# Design review: a minibinder against a Fructobacillus ficulneus general stress protein

This site on the general stress protein of Fructobacillus ficulneus poses a mixed chemical problem. A strand edge offers backbone hydrogen bonds, nonpolar side chains lie beside it, and charged and amide groups surround both. A binder has to cover the nonpolar surface while compensating any polar groups it takes out of water.

Target sequence: MEHLLHNNVMAIKIQTQNGEIKVENDVIASVVGGATIANPGVVGMASRSALRDGMNQILNRENYGRGVVVSQTEAGVTVDVYIVVQYGMKLADISASVQRKVKYYLDSYLGIQVPEVNVIVQGIETKD

Starting binder, 64 residues: DIEIDLQELLLDPNTLNITFREAPDGFVVRHLARDSDGKIRELEGDLPPDPDTVKFKEIAVLDQ

Computed backbone of the complex, before any changes:
């Protein structure tokens, strides 16, 4: 059932010398969404459950959780981000910028170190 | 041998998404698309840091 990629954790647990700290998914999604849209070539966040045959709907801030998947294992935390990109920019450049900024913001604002950020491009906005 | 422009793949209405997974030398890129038989095919390739093109190899055919 690998095609069920919806096993999003409700919170990330951070080990400290004094025990566990839990960070709720809504907080993580807000930070990730903000970091993501602040990159050149990103039109907006997309929903992980949306299909391309419908117009990709840009998520409002309240719905960023639909475009962010957080997974936590003993190997580490993985964040998957779903985006719509602007035509004309290199996807590798957009993806690298999003990865770097998401890692930076999660570390800076929440103290979460994320070794893996994956970018899923679900749509592309063209200008006529 | 044939490198595919990722933006042209995204313009294809049969493309569902393109995934960029982190790798030491750039990205592992996956192309998920619907074929003419209605099956979903998953192709994977490596993307070095500079070009925005990928040589894909099919890794899965998924039933819907």
């Amino acid at each position: 059932m690998e095609h069920l990629l919806h096993n999003n954790v409700m919170a990330i647990k951070i080990q400290t010398q004094n025990g566990e700290i839990k960070v709720e998914n809504d907080v993580i999604a807000s930070v990730v969404g903000g970091a993501t849209i602040a990159n050149p070539g990103v039109v907006g966040m997309a929903s992980r459950s949306a299909l391309r045959d419908g117009m990709n709907q840009i998520l409002n801030r309240e719905n960023y959780g639909r475009g962010v998947v957080v997974s936590q294992t003993e190997a580490g935390v993985t964040v998957d981000v779903y985006i719509v990109v602007q035509y004309g920019m290199k996807l590798a450049d957009i993806s690298a910028s999003v990865q770097r900024k998401v890692k930076y913001y999660l570390d800076s604002y929440l103290g979460i170190q994320v070794p893996e950020v994956n970018v899923i491009v679900q749509g592309i906005e063209t200008k006529d | 041998d044939i490198e595919i422009d990722l933006q042209e793949l995204l313009l294809d209405p049969n493309t569902l998404n393109i995934t960029f997974r982190e790798a030491p030398d750039g990205f592992v890129v996956r192309h998920l698309a619907r074929d003419s038989d209605g099956k979903i095919r998953e192709l994977e390739g490596d993307l070095p840091p500079d070009p925005d093109t990928v040589k894909f190899k099919e890794i899965a055919v998924l039933d819907q």

All structures here are computed, and every effect on binding is a judgment drawn from a modelled interface, with nothing measured.

In the starting model, the binder's first strand pairs with target Val119 and Val121, and its first helix lies against target Tyr87, Leu91 and Ile124. Each step mutates the reference, meaning the best binder so far, which is initially the starting design.

## The paired strand and its flanks

Step 1 changes phenylalanine 20 to arginine and is predicted to weaken binding greatly. Binder Phe20 sits on the first strand, with its ring against target Leu91, Ser95 and Val121 and its backbone bonded to target Val119. The variant cannot be placed reliably on the target, so its new contacts are unknown. A likely cause is the cost of putting a charge on a largely nonpolar patch.

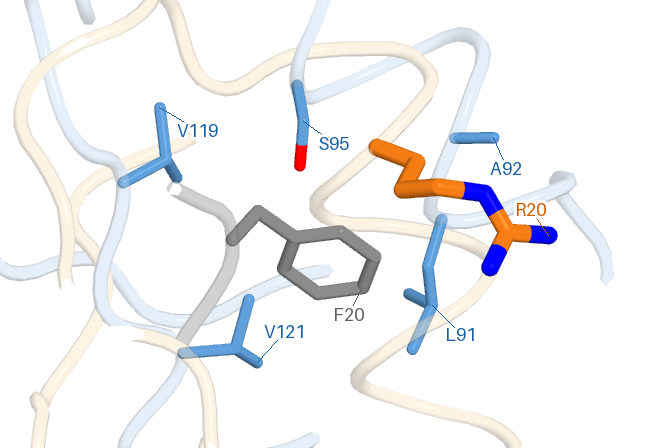
Phenylalanine 20 to arginine, overlaid on the reference pose near target Leu91, Ser95 and Val121, with the old side chain gray, the new one orange and target residues blue. Only one of the repeated predictions is pictured each time, with dashes for its possible hydrogen bonds; only those that persist from model to model count as bonds in the text.

Step 2 combines glutamine 7 to tryptophan, asparagine 17 to tryptophan, arginine 21 to glutamine and phenylalanine 27 to histidine. Predicted binding is much weaker, and no dependable complex emerges. In the reference, Gln7 on the binder's helix hydrogen-bonds to the backbone of target Gly88 and Met89, while binder Phe27 covers the target helix around Ala96. Losing that amide or making that ring more polar could hurt, but the effects cannot be separated.

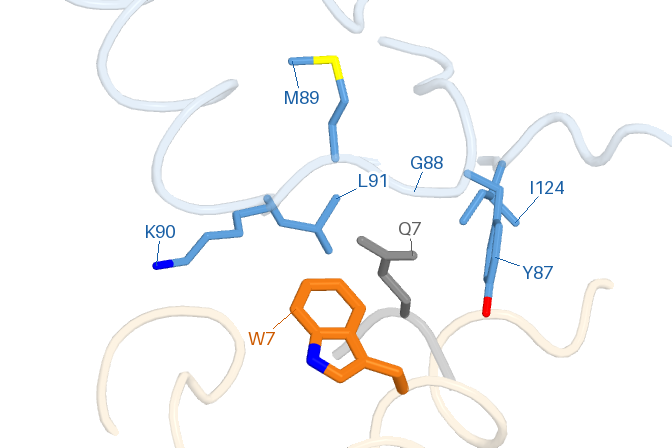
Glutamine 7 to tryptophan, overlaid on the reference pose beside target Tyr87, Gly88 and Met89.

Step 3 takes aspartate 12 to lysine, threonine 15 to glutamine, aspartate 52 to glycine and leucine 62 to lysine. The result is a far poorer predicted binder, with an uncertain position. Binder loop residues Asp12 and Thr15 originally make backbone hydrogen bonds with target Arg52, which a nearby lysine might repel. Binder Asp52 bonds to the backbone of target Leu91 and Ala92, and glycine has no side chain for that job.

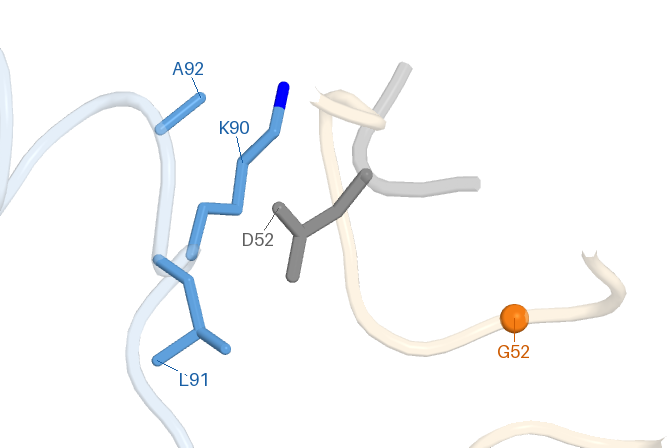
Aspartate 52 to glycine, superimposed on the reference pose by target Lys90, Leu91 and Ala92.

Step 4 changes glutamine 7 to glutamate, leucine 10 to isoleucine, isoleucine 18 to valine and arginine 21 to lysine. Together they are predicted to weaken binding sharply, leaving no trustworthy bound structure. Each is conservative, but glutamate lacks the amide hydrogens that binder Gln7 can donate to the target backbone. That is one possible explanation, untested on its own.

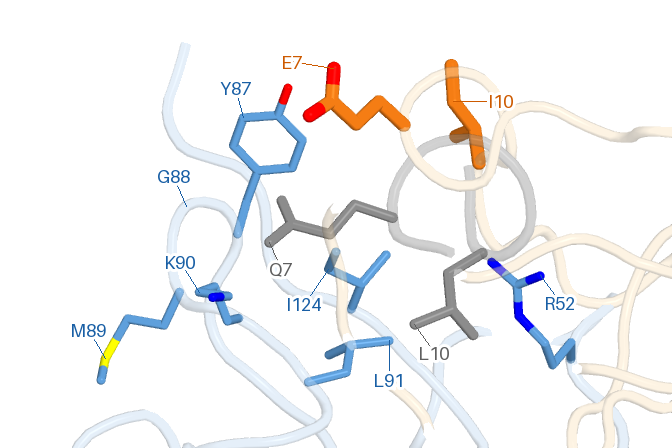
Leucine 10 to isoleucine and glutamine 7 to glutamate, overlaid on the reference pose near target Gly88, Met89, Leu91 and Ile124.

Step 5 brings leucine 6 to proline, arginine 21 to methionine, glutamate 22 to lysine and aspartate 52 to glutamate. Predicted binding is far weaker, and the variant's placement is unresolved. Binder Glu22 forms a salt bridge with target Lys103 in the reference, so lysine would bring like charges together. Proline may also disturb the helix where binder Leu6 meets target Leu91.

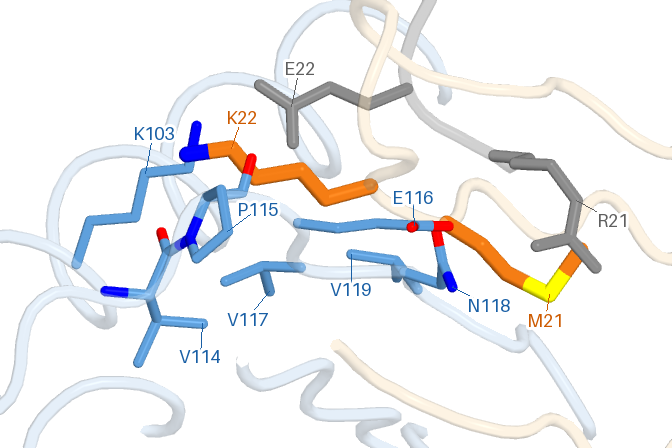
Glutamate 22 to lysine and arginine 21 to methionine, laid over the reference pose near target Lys103, Glu116 and Asn118.

Step 6, with threonine 15 to glutamine, isoleucine 18 to leucine, glutamate 22 to aspartate and aspartate 52 to tryptophan, gives a much poorer predicted binder. Its contacts cannot be read with confidence. Aspartate may be too short to reach both target Lys103 and the target Val117 backbone as binder Glu22 does, and tryptophan may crowd target Lys90.

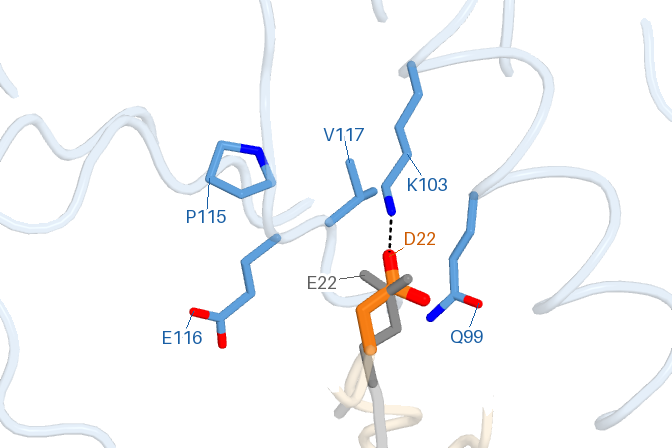
Glutamate 22 to aspartate, with target Gln99, Lys103 and Val117.

## The nonpolar patch and the start of the strand

Step 7 changes leucine 9 to lysine, threonine 15 to valine, phenylalanine 20 to glutamine and leucine 62 to threonine. Binding is predicted to be much weaker, with no settled arrangement on the target. Binder Leu9 and Leu62 have no steady target contact to lose. As in step 1, a polar group replaces the ring against target Leu91 and Val121, a plausible cause although it is not isolated here.

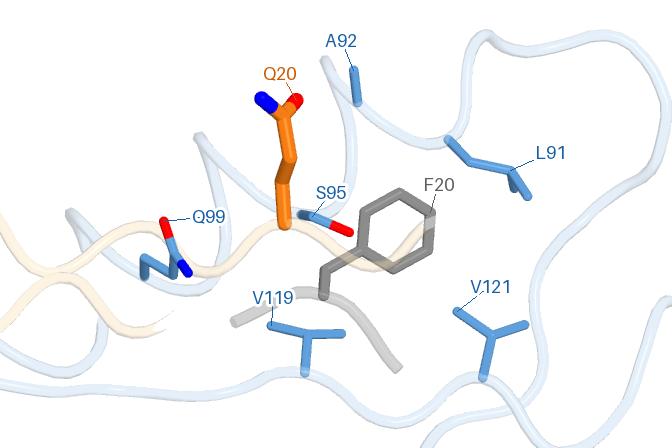
Phenylalanine 20 to glutamine, overlaid on the reference pose among target Leu91, Ser95 and Val121.

Step 8 is the single mutation leucine 10 to tyrosine, which is predicted to weaken binding severely. From the helix, binder Leu10 nestles against target Leu91, Val121 and Ile124. The tyrosine variant finds no reliable fit, suggesting that this aliphatic cluster has little room for a long ring ending in a hydroxyl.

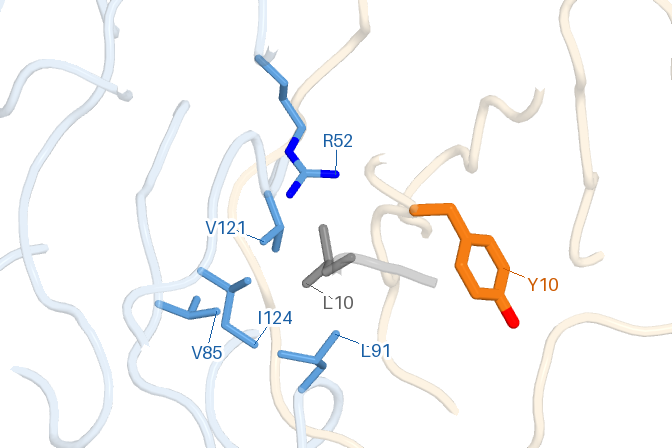
Leucine 10 to tyrosine, superimposed on the reference pose by target Leu91, Val121 and Ile124.

Step 9 joins leucine 16 to phenylalanine, asparagine 17 to phenylalanine, glutamate 22 to arginine and aspartate 52 to serine. This is a far poorer predicted binder, whose bound geometry stays unclear. Arginine would put a positive charge near target Lys103, as lysine would in step 5. A bulky ring also replaces binder Asn17 beside target Ile120 and Gln122.

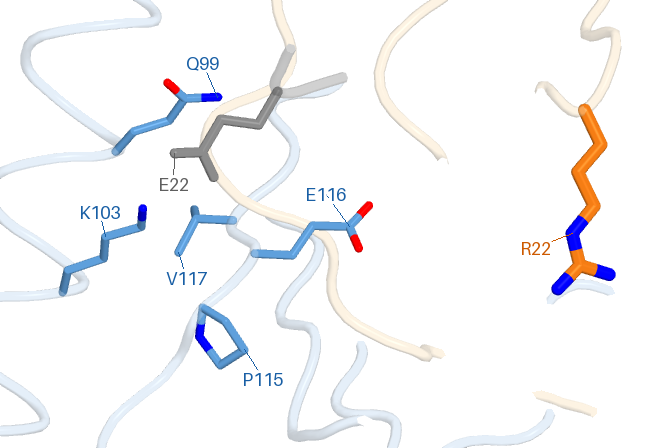
Glutamate 22 to arginine, laid over the reference pose near target Gln99 and Lys103.

Step 10 tests leucine 16 to phenylalanine alone, and predicted binding is much weaker. This mutation is therefore enough to cause a large loss without its companions from step 9. Binder Leu16, on the first strand, only grazes target Arg52 and Gln122, and the variant has no dependable placement, so contacts do not explain the result. The ring might disturb the binder's own packing.

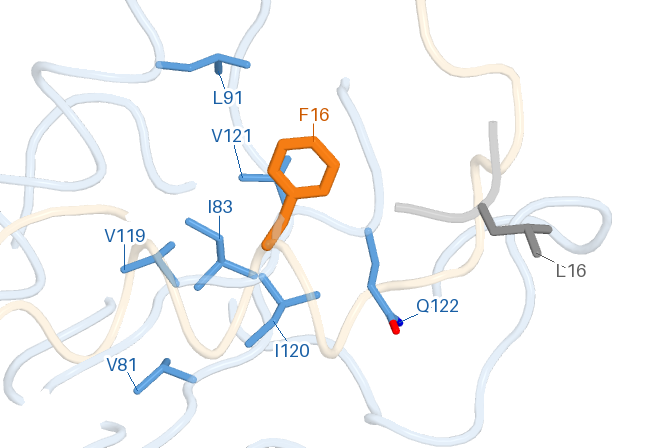
Leucine 16 to phenylalanine, overlaid on the reference pose with target Ile120, Val121 and Gln122.

## The polar end of the strand and the helix face

Step 11 changes asparagine 17 to glutamine, arginine 21 to lysine, glutamate 22 to glutamine and proline 48 to arginine. The set is predicted to strengthen binding, and all four mutations enter the reference. Binder Gln22 trades the salt bridge with target Lys103 for hydrogen bonds to target Gln99 and Lys103. It keeps the bonds to target Val117 and Asn118 and also reaches the backbone of target Pro115. An amide both donates and accepts hydrogen bonds, which may suit these mixed partners.

Binder Lys21 forms a salt bridge with target Glu116, whereas the arginine rests against target Asn118. Binder Gln17 stays beside target Ile120 and Gln122, binder Arg48 makes no steady contact, and binder Phe27 loses touch with target Ala92. No single mutation can take the credit.

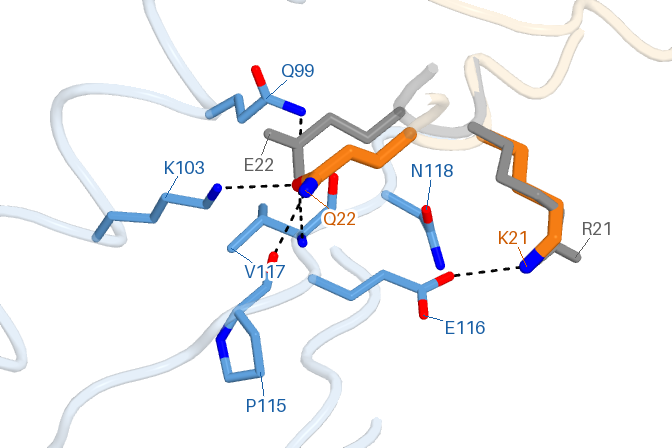
Glutamate 22 to glutamine and arginine 21 to lysine, with target Gln99, Lys103, Pro115 and Glu116.

Step 12 applies leucine 10 to isoleucine, leucine 11 to tryptophan, leucine 16 to asparagine and aspartate 52 to glutamine. Against the new reference, predicted binding is far weaker, and the complex is too uncertain to interpret. Tryptophan may fit poorly where binder Leu11 meets target Tyr87, and asparagine removes a leucine that step 10 suggests is hard to replace.

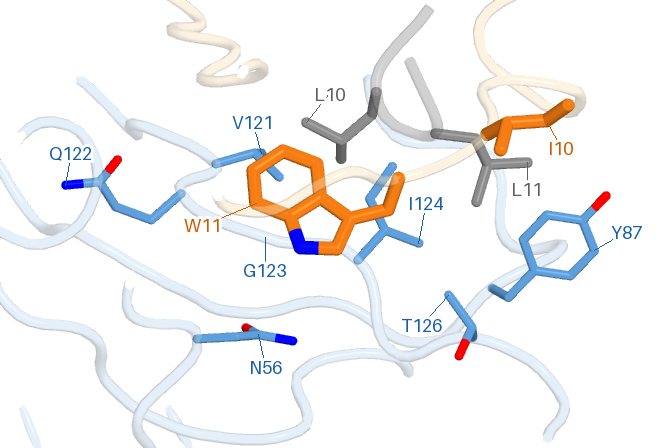
Leucine 11 to tryptophan and leucine 10 to isoleucine, near target Tyr87, Val121 and Ile124.

Step 13 combines leucine 10 to isoleucine, leucine 11 to lysine, glutamine 22 to glutamate and aspartate 52 to glutamate. It yields a much poorer predicted binder, though its contacts can be read. Binder Ile10 keeps the leucine's partners, Lys11 still touches target Tyr87, and Glu52 leans on target Lys90. Binder Glu22 regains the salt bridge with target Lys103 but loses the bond to the target Pro115 backbone. Restoring that charge pair is evidently not enough to offset the costs of this set.

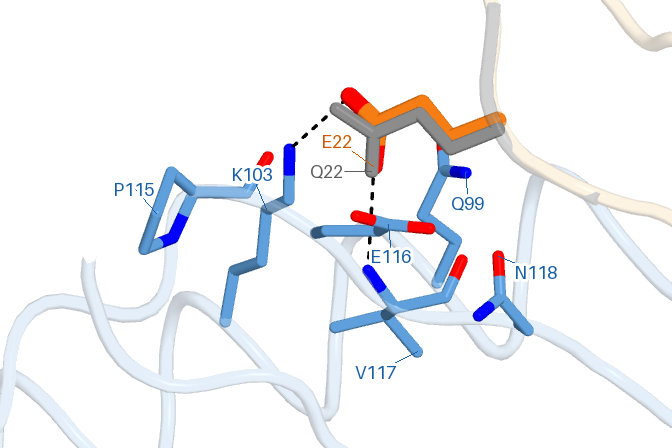
Glutamine 22 to glutamate, with target Gln99, Lys103 and Pro115.

Step 14 changes only leucine 10 to isoleucine. Predicted binding is much stronger, and this variant becomes the reference. Binder Ile10 keeps the backbone bond with target Arg52 and the contacts with target Val121 and Ile124. It also reaches target Leu91, which the leucine no longer does after step 11. Branching closer to the backbone may fit this cluster better without adding bulk.

Binder Leu6 loses contact with target Leu91, and binder Gln7 with target Gly88. Both losses also occur in step 13, so they are unlikely to explain that outcome. The setbacks in steps 12 and 13 point instead to the mutations accompanying isoleucine.

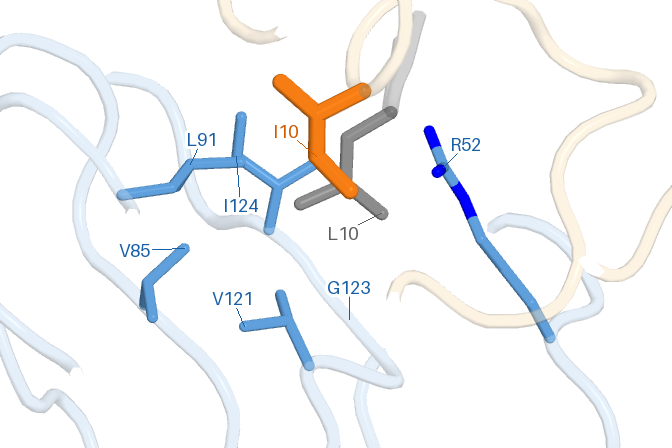
Leucine 10 to isoleucine, among target Arg52, Leu91, Val121 and Ile124.

## The edges of the interface

Step 15 takes leucine 11 to asparagine, leucine 16 to serine, lysine 21 to arginine and isoleucine 40 to tyrosine. These are predicted to weaken binding greatly, and no convincing complex forms in the model. In the reference, binder Leu11 contacts target Tyr87, while the other three only brush the target, Ile40 at target Leu51. Replacing two leucines with small polar residues may cost packing both at the interface and within the binder.

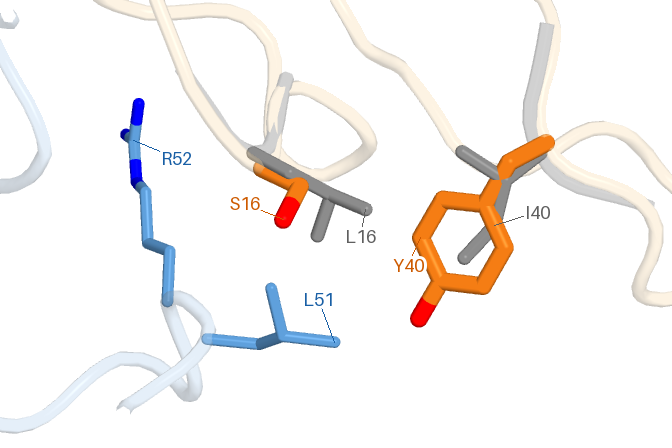
Leucine 16 to serine and isoleucine 40 to tyrosine, overlaid on the reference pose near target Leu51 and Arg52.

Step 16 changes phenylalanine 27 to leucine, giving a poorer predicted binder, so the phenylalanine stays. From the binder's second strand, its ring spans target Ser95, Ala96 and Gln99, whereas leucine makes only glancing contact with target Gln99. Binder Gln22 also loses its bond to the target Pro115 backbone. The broad ring probably covers this helix face better and may help position the nearby amide.

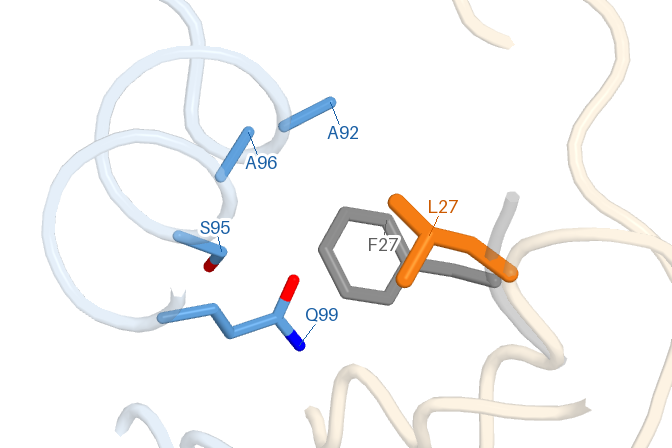
Phenylalanine 27 to leucine, beside target Ser95, Ala96 and Gln99.

## The interface as a whole

The best design comes from step 14 and is a far better predicted binder than the start. It carries leucine 10 to isoleucine, asparagine 17 to glutamine, arginine 21 to lysine, glutamate 22 to glutamine and proline 48 to arginine.

Final sequence: DIEIDLQELILDPNTLQITFKQAPDGFVVRHLARDSDGKIRELEGDLRPDPDTVKFKEIAVLDQ

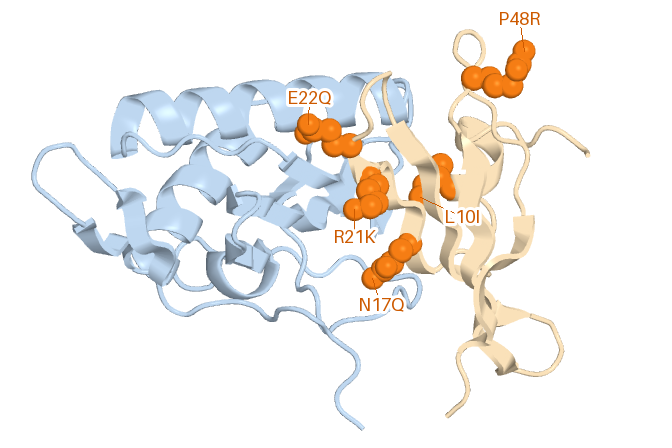
The final complex, with the target pale blue, the binder pale orange and side chains that differ from the start as orange spheres.

The predictions favor a binder that pairs the backbone of its Ile18 and Phe20 with target Val121 and Val119 and covers the adjoining surface with closely fitting nonpolar side chains. Single mutations give the firmest guidance: isoleucine over leucine or tyrosine at binder position 10, phenylalanine over arginine at 20, phenylalanine over leucine at 27, and leucine over phenylalanine at 16, despite that residue's faint contact.

Evidence for the rim comes from combined mutations and modelled contacts. It favors glutamine at binder position 22, facing target Gln99, Lys103 and the nearby backbone, along with binder Gln17 and Lys21. It also supports keeping binder Gln7 bonded to the target backbone, Leu11 against target Tyr87, and the Asp50 and Asp52 loop near target Lys90. The predictions argue against polar groups on the nonpolar patch, aromatic bulk at binder positions 10 and 16 and, more tentatively, a positive charge facing target Lys103.